Client: Which surface does this 71-residue minibinder cover on its target, an anti-sigma factor antagonist from Bacteroidota?

The target sequence: MDFKIDKLDGFMVVKVLKEKLDTNIAPNLKSEIVLLSGNGEKNILLDLSQCNYCDSSGLSSILVANRLCKNADGVFIISGLQPAVERLIAVSQLDTVLNIAPDVEDGIQMMRQSIGEK

The starting binder: QIYDFEKFKVLVDKEYNIAVLKDKDFDVLLLYDLKTGDQYKGDDAEDITATFEDGKFTVELPDEKVTIDLQ

Computed backbone of the complex, before any changes:
Amino acid sequence: MDFKIDKLDGFMVVKVLKEKLDTNIAPNLKSEIVLLSGNGEKNILLDLSQCNYCDSSGLSSILVANRLCKNADGVFIISGLQPAVERLIAVSQLDTVLNIAPDVEDGIQMMRQSIGEK
Amino acid sequence: QIYDFEKFKVLVDKEYNIAVLKDKDFDVLLLYDLKTGDQYKGDDAEDITATFEDGKFTVELPDEKVTIDLQ
């Protein structure tokens, strides 16, 4: 099982259960997000707290998720970045593009505030 | 390393083998894997072509072509 998907009030929490968000699971994450988007879910919180590695394939899936939520006038948040993944996002300067929370609890609060203000 | 051009910038990181094209509003136009050639294209990037050959990263737009020597 690669992902845990929980529906909360008005948004989905998708937790990656593998340590590496790479070519082995990134296409599957992309497919899950596309499926959620096709079912009308536009507000997604991605929990990466178990990931200690991400590559360009993983970044691609994150960018697809961000685009799908943004294009649906929804909210995409990522949370729980371990140091190696946080560094990758920083060196690629994607931290100016992505909504990042320190952990899933803060991510949930950010999501509820964003949805309530829309 | 950051390479700044008139309409966009290219950020290259050889440790992670990535090149990222961002427009002036900081939207991601393209993410390119320098090792595999795989790429993500954002919205409004359909007309952008990127290649990496012989240490040179080339980005082609409808009316502009830029090449960055990464050697």
């Amino acid at each position: 099982m690669d992902f845990k998907i929980d529906k909360l009030d008005g948004f989905m929490v998708v937790k990656v259960l593998k340590e590496k968000l790479d070519t082995n699971i990134a296409p599957n994450l992309k497919s899950e997000i596309v499926l959620l988007s096709g079912n009308g879910e536009k507000n997604i919180l991605l929990d990466l707290s178990q990931c200690n590695y991400c590559d360009s394939s993983g970044l691609s899936s994150i960018l697809v998720a961000n685009r799908l939520c943004k294009n649906a006038d929804g909210v995409f948040i990522i949370s729980g970045l371990q140091p190696a993944v946080e560094r990758l996002i920083a060196v690629s300067q994607l931290d100016t593009v992505l909504n990042i929370a320190p952990d899933v609890e803060d991510g949930i609060q950010m999501m509820r505030q964003s949805i309530g203000e829309k | 390393q950051i390479y700044d051009f008139e309409k966009f910038k290219v950020l290259v990181d050889k440790e992670y083998n990535i090149a990222v094209l961002k427009d002036k509003d900081f939207d991601v136009l393209l993410l390119y894997d320098l090792k595999t050639g795989d790429q993500y294209k954002g919205d409004d990037a359909e007309d952008i072509t990127a290649t990496f050959e012989d240490g040179k990263f080339t980005v082609e737009l409808p009316d502009e072509k830029v090449t960055i020597d990464l050697q």

Consultant: It covers a mostly helical face, where the target's hydrophobic L59, L63, V64, L88, V91 and V97 lie among polar groups and the positively charged R67, K70 and R87. The binder meets it with strands and loops. Every structure and binding effect here comes from calculation, not measurement.

Client: The first trial mutates the binder from F to N at position 26. What happens?

Consultant: Predicted affinity rises, and this becomes the current lead. In this loop, F26 only grazes the target's T96 and V97, whereas N26 hydrogen bonds to T96. A small amide probably suits that polar partner better.

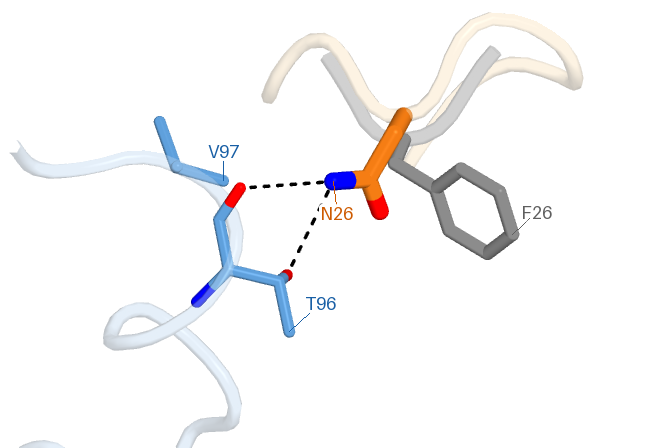
F to N at position 26 beside target T96 and V97, with the old side chain gray, the new one orange and target residues blue. In every panel, a dashed line is a polar contact in that particular model; the description keeps to bonds found in a majority of the models.

Client: What about Q to P at position 1 with L to V at position 11?

Consultant: The pair is predicted to bind better and is kept. Position 1 has no stable target contact either way, and V11, on strand 2, rests against the target's S92 and Q93 as leucine does. Binder I2 and Y16 gain packing on target Q93 and R87, respectively, but neither mutation can be credited alone.

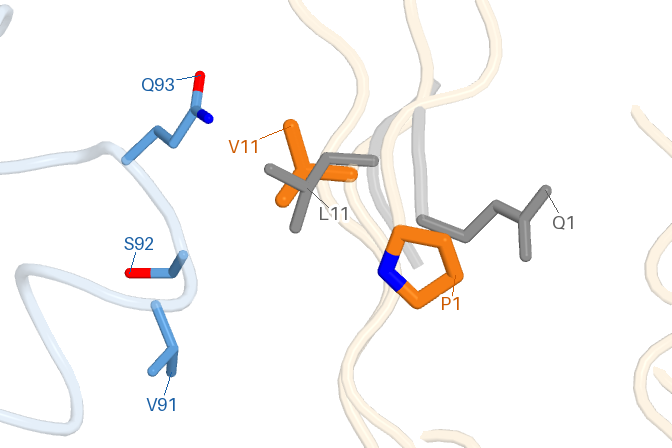
L to V at position 11 and Q to P at position 1, with target V91, S92 and Q93.

Client: And N to H at position 26 with Y to T at position 40?

Consultant: That underperforms in silico, so the current lead stays. Histidine loses the hydrogen bonds to target T96. On strand 5, threonine trades tyrosine's packing against target S60, L63 and V64 for a hydrogen bond to S60. Either loss could matter.

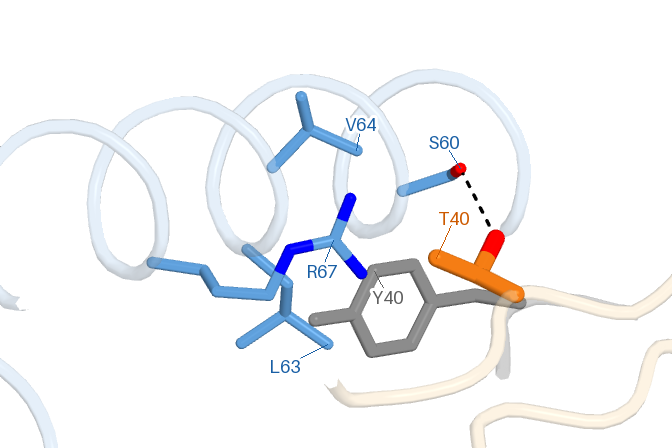
Y to T at position 40, with target S60, L63, V64 and R67.

Client: N to L at position 26, plus V to K at position 28?

Consultant: Predicted affinity falls sharply, and both are dropped. The binder sits differently, with L26 against target D55 and K28 against target T23. Losing the bonds to target T96, or bringing a charge to its hydrophobic L63 and V97, may undermine the original placement.

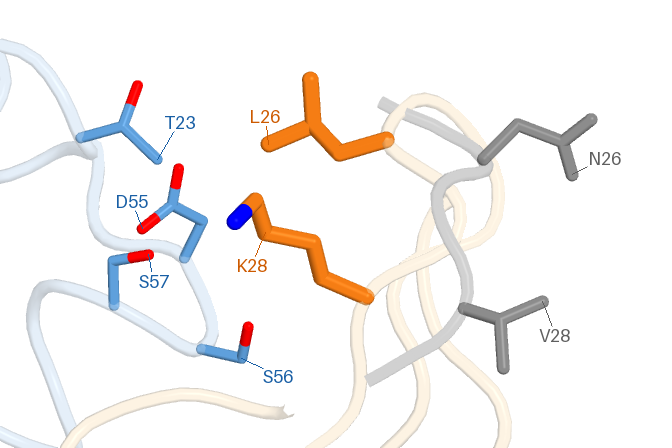
V to K at position 28 and N to L at position 26, with the old binder overlaid on the new pose near target T23, D55, S56 and S57.

Client: Q to S at position 39 with E to T at position 60?

Consultant: Predicted binding is essentially unchanged, and neither is kept. These binder positions, on strands 5 and 7, make no lasting target contact before or after.

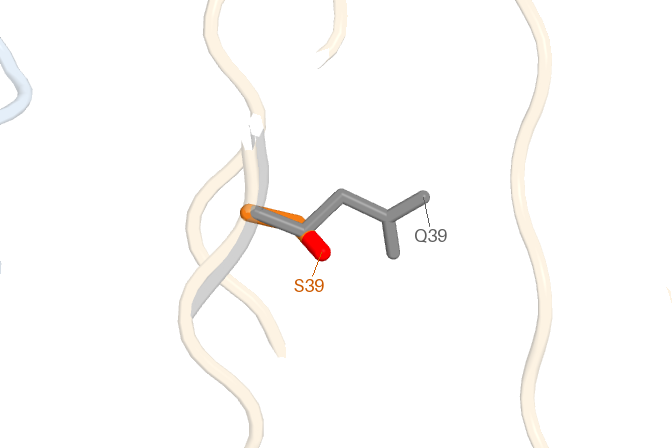
Q to S at position 39, with no target residue near enough to draw.

Client: How does Y to F at position 16 fare?

Consultant: The calculation is indifferent, so tyrosine stays. Either ring packs from this loop against the target's R87, L88 and V91, suggesting that the hydroxyl adds little. Binder E15 also gains a salt bridge to R87.

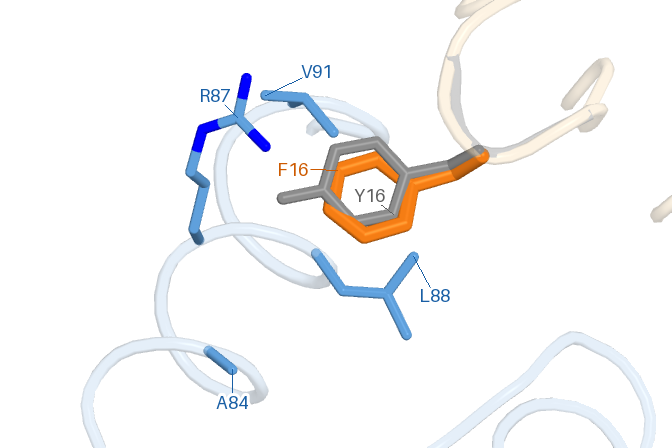
Y to F at position 16, with target A84, R87, L88 and V91.

Client: I to T at position 2, together with E to K at position 53?

Consultant: This outperforms in silico and becomes the current lead. On strand 1, T2 replaces packing against target Q93 with a hydrogen bond, a natural match for glutamine, while binder Y16 gains one to target R87. Position 53, on strand 6, stays out of contact, but its charge reversal could still contribute.

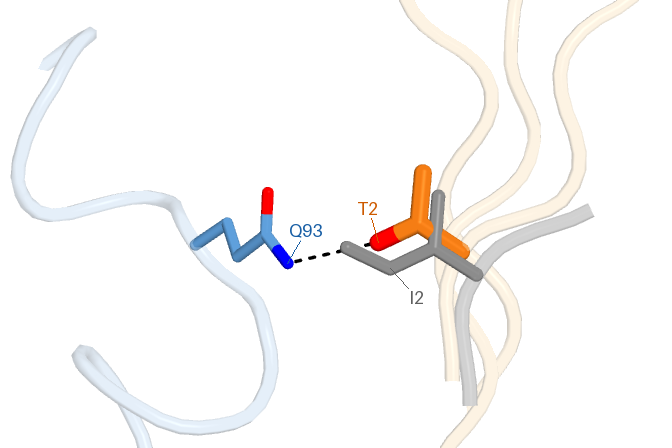
I to T at position 2, with target Q93.

Client: On this new background, what does Y to F at position 16 do?

Consultant: Predicted affinity again holds level, and tyrosine remains. Phenylalanine keeps the packing on target L88 and V91 but loses both packing and hydrogen bonding with R87, so those contacts appear dispensable.

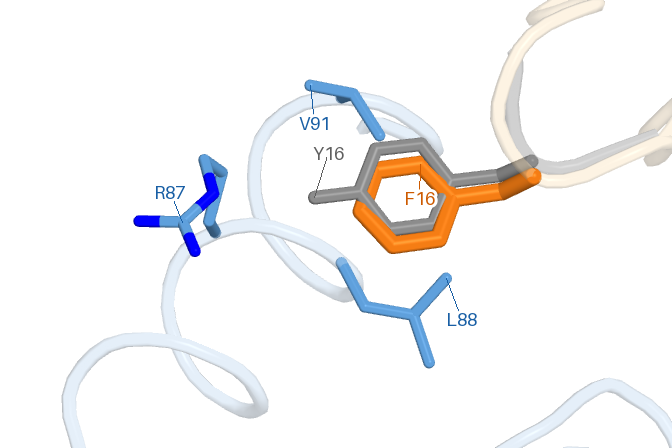
Y to F at position 16, with target R87, L88 and V91.

Client: G to D at position 42?

Consultant: It is expected neither to help nor to hurt, and is not adopted. Glycine, on strand 5, hardly reaches target R67. D42 forms a salt bridge with it, as does binder D44, but binder Y40, K41 and D43 lose contacts with that arginine. The gains and losses may cancel.

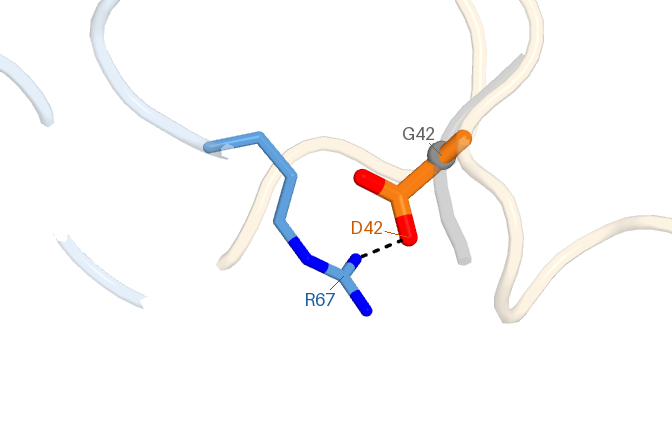
G to D at position 42, with target R67.

Client: V to L at position 28?

Consultant: It is predicted to bind far worse, so valine stays. Valine sits against target L63 and V97, leucine against L63 and L94. Meanwhile, the binder's N26 loses its hydrogen bonds to target T96, and D27 its salt bridge to target K70. The extra bulk probably displaces the loop.

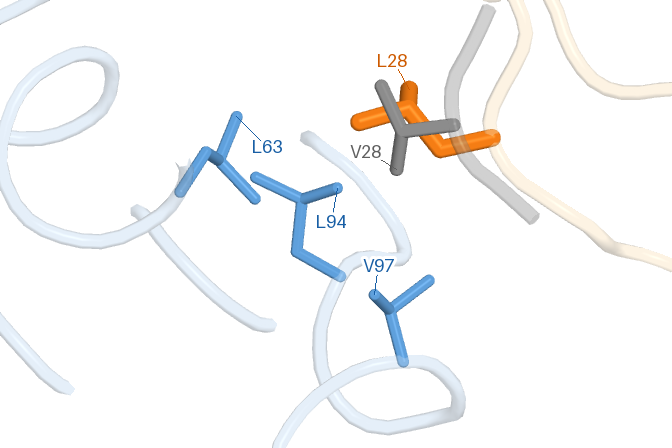
V to L at position 28, with target L63, L94 and V97.

Client: Next door, D to E at position 27?

Consultant: Computed binding is about the same, and aspartate is retained. Both acids form the salt bridge with target K70, which apparently tolerates either length.

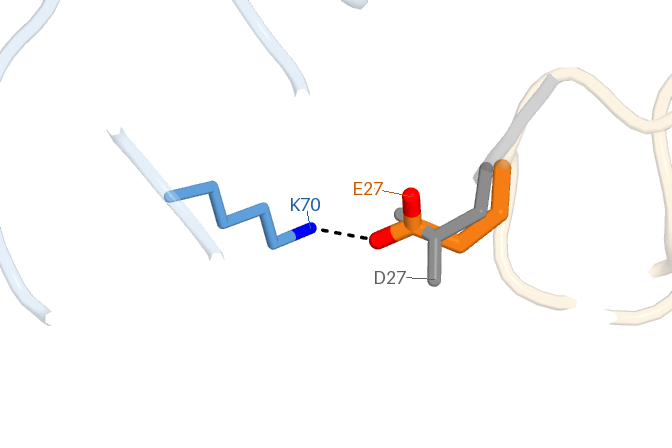
D to E at position 27, with target K70.

Client: E to W at position 15?

Consultant: It ties with the current lead in silico and is set aside. The loop gives up a salt bridge to target R87, and tryptophan finds no regular partner. That bridge may be worth little, or a new hydrogen bond from binder K9 to target Q93 may compensate.

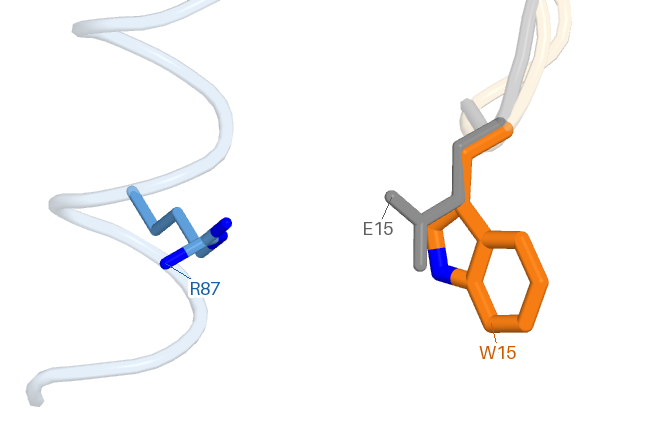
E to W at position 15, with target R87.

Client: K to Y at position 22?

Consultant: The calculation strongly disfavors it, and it is dropped. From strand 3, lysine hydrogen bonds to target T96 and the backbone of Q93. With tyrosine, the binder adopts another pose in which this residue has no persistent contact. The contacts don't reveal why it moves.

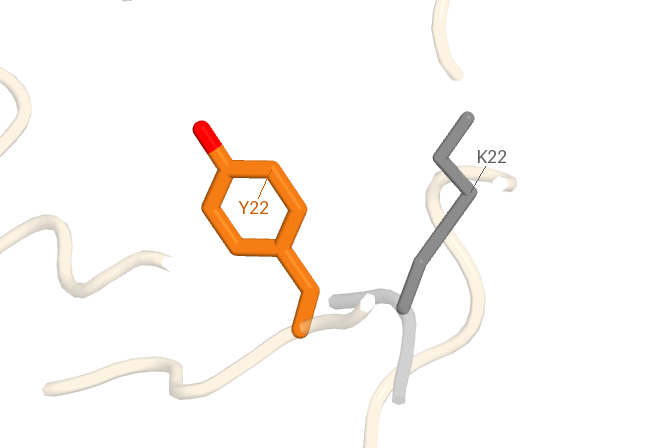
K to Y at position 22, with the old binder overlaid on the new pose and no target residue near enough to draw.

Client: D to Y at position 13?

Consultant: Predicted affinity falls steeply, so aspartate stays on strand 2. D13 leans on target V91. Tyrosine keeps that contact, hydrogen bonds to the V91 backbone and also reaches target S92. These apparent gains leave the result unexplained.

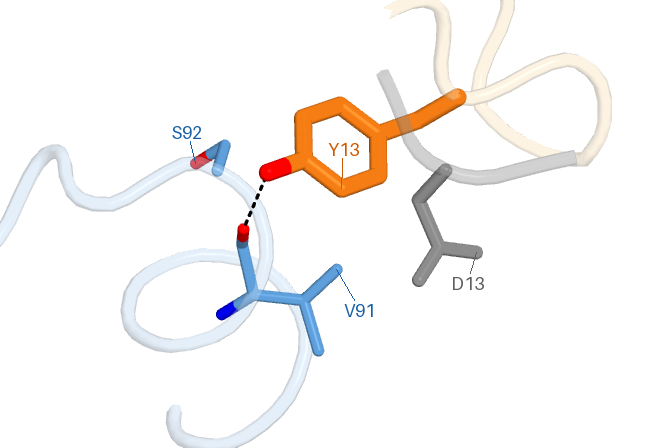
D to Y at position 13, with target V91 and S92.

Client: N to G at position 26 with Y to F at position 40?

Consultant: Together they are expected to hurt badly, and neither is kept. Glycine loses the hydrogen bonds to target T96. Phenylalanine still covers target L63, V64 and R67, but lacks tyrosine's contact with S60 and hydrogen bond to R67. This trial cannot separate the two effects.

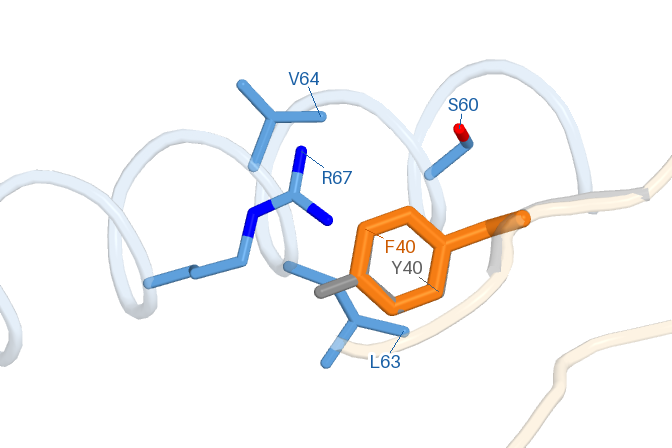
Y to F at position 40, with target S60, L63, V64 and R67.

Client: V to I at position 11 with Y to V at position 16?

Consultant: Predicted binding stays about level, and neither is adopted. Isoleucine rests against target S92 and Q93 just as valine does. The smaller V16 keeps only the packing on target L88, giving up tyrosine's contacts with R87 and V91. The aromatic ring may be unnecessary there, though the larger side chain at position 11 could be offsetting its loss.

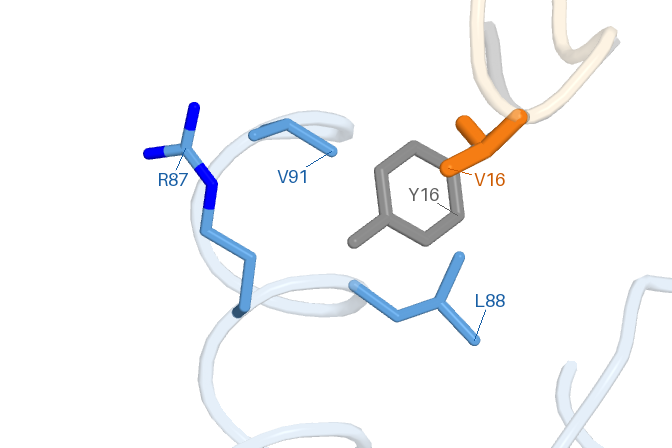
Y to V at position 16, with target R87, L88 and V91.

Client: What about N to F at position 26?

Consultant: It is predicted to bind worse, so asparagine stays. The ring merely brushes target V97, and the hydrogen bonds to T96 disappear. This single mutation mirrors the first trial, supporting the inference that those bonds matter.

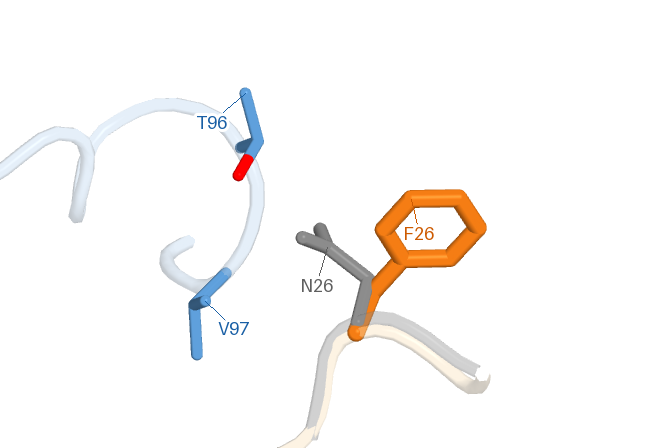
N to F at position 26, with target T96 and V97.

Client: D to N at position 27 with D to P at position 43?

Consultant: The pair is disfavored by the calculation and discarded. N27 has a hydrogen bond to target K70 in place of a salt bridge. In another loop, P43 still touches target R67 but loses the salt bridge to it and the hydrogen bond to N71. Binder K41 also loses its backbone bond to R67. Lost charge or proline's rigidity could be responsible.

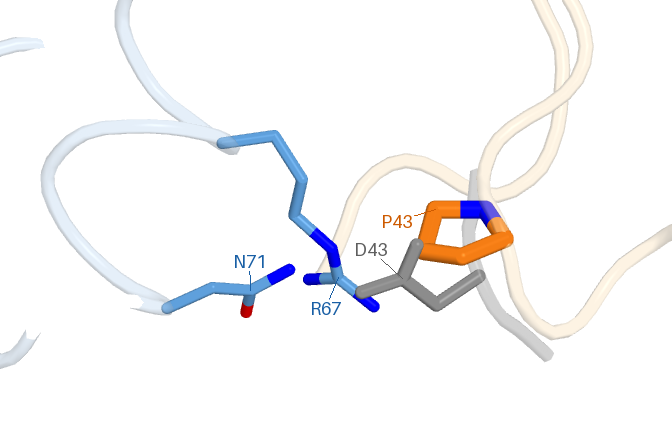
D to P at position 43, with target R67 and N71.

Client: And K to F at position 22?

Consultant: Predicted affinity rises, making this the current lead. Phenylalanine exchanges lysine's hydrogen bonds for packing against target Q93, L94 and V97, while binder K9 gains a hydrogen bond to Q93. The ring seems to suit this largely hydrophobic patch. Tyrosine differs only by a hydroxyl, which perhaps cannot be accommodated there.

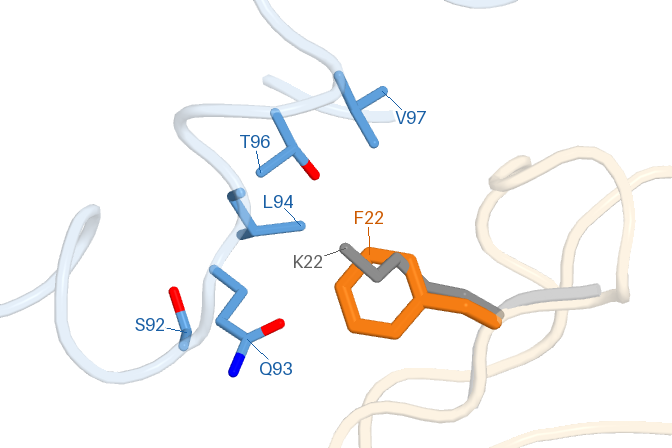
K to F at position 22, with target S92, Q93, L94, T96 and V97.

Client: Which design comes out best overall?

Consultant: That one, which is predicted to bind far better than the start. It carries Q to P at position 1, I to T at position 2, L to V at position 11, K to F at position 22, F to N at position 26 and E to K at position 53.

Its sequence: PTYDFEKFKVVVDKEYNIAVLFDKDNDVLLLYDLKTGDQYKGDDAEDITATFKDGKFTVELPDEKVTIDLQ

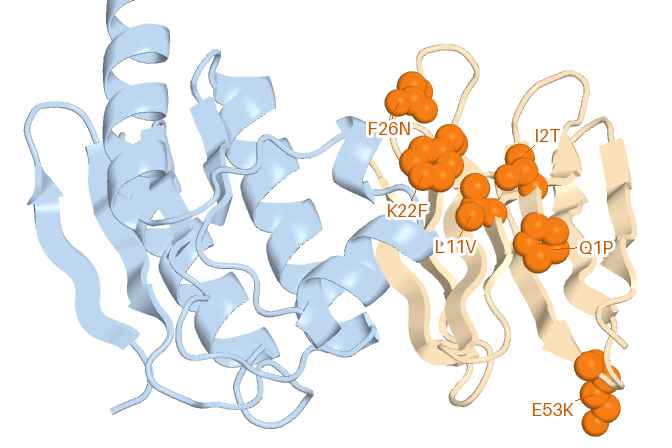
The whole final complex, with the target pale blue, the binder pale orange and side chains that differ from the start as orange spheres.

Client: So what does this target want from a binder?

Consultant: The predictions favor closely fitted hydrophobic packing bordered by polar partners. The clearest evidence is for phenylalanine at binder position 22, against target L94 and V97; asparagine at 26, bonding to target T96; and a compact valine at 28, against target L63 and V97.

Paired mutations suggest, less directly, threonine at 2 and valine or isoleucine at 11 near target Q93, tyrosine at 40 across target L63, V64 and R67, and acids at 27 and 43 facing target K70 and R67. Binder L31 and D33 also contact the target around S56, but are never varied. Positions 15 and 16 tolerate the replacements tried.

The calculations argue against leucine at 28, tyrosine at 13 or 22, and giving up the hydrogen bonds at 26. Extra contacts alone do not ensure better predicted binding, especially when neighboring residues lose theirs.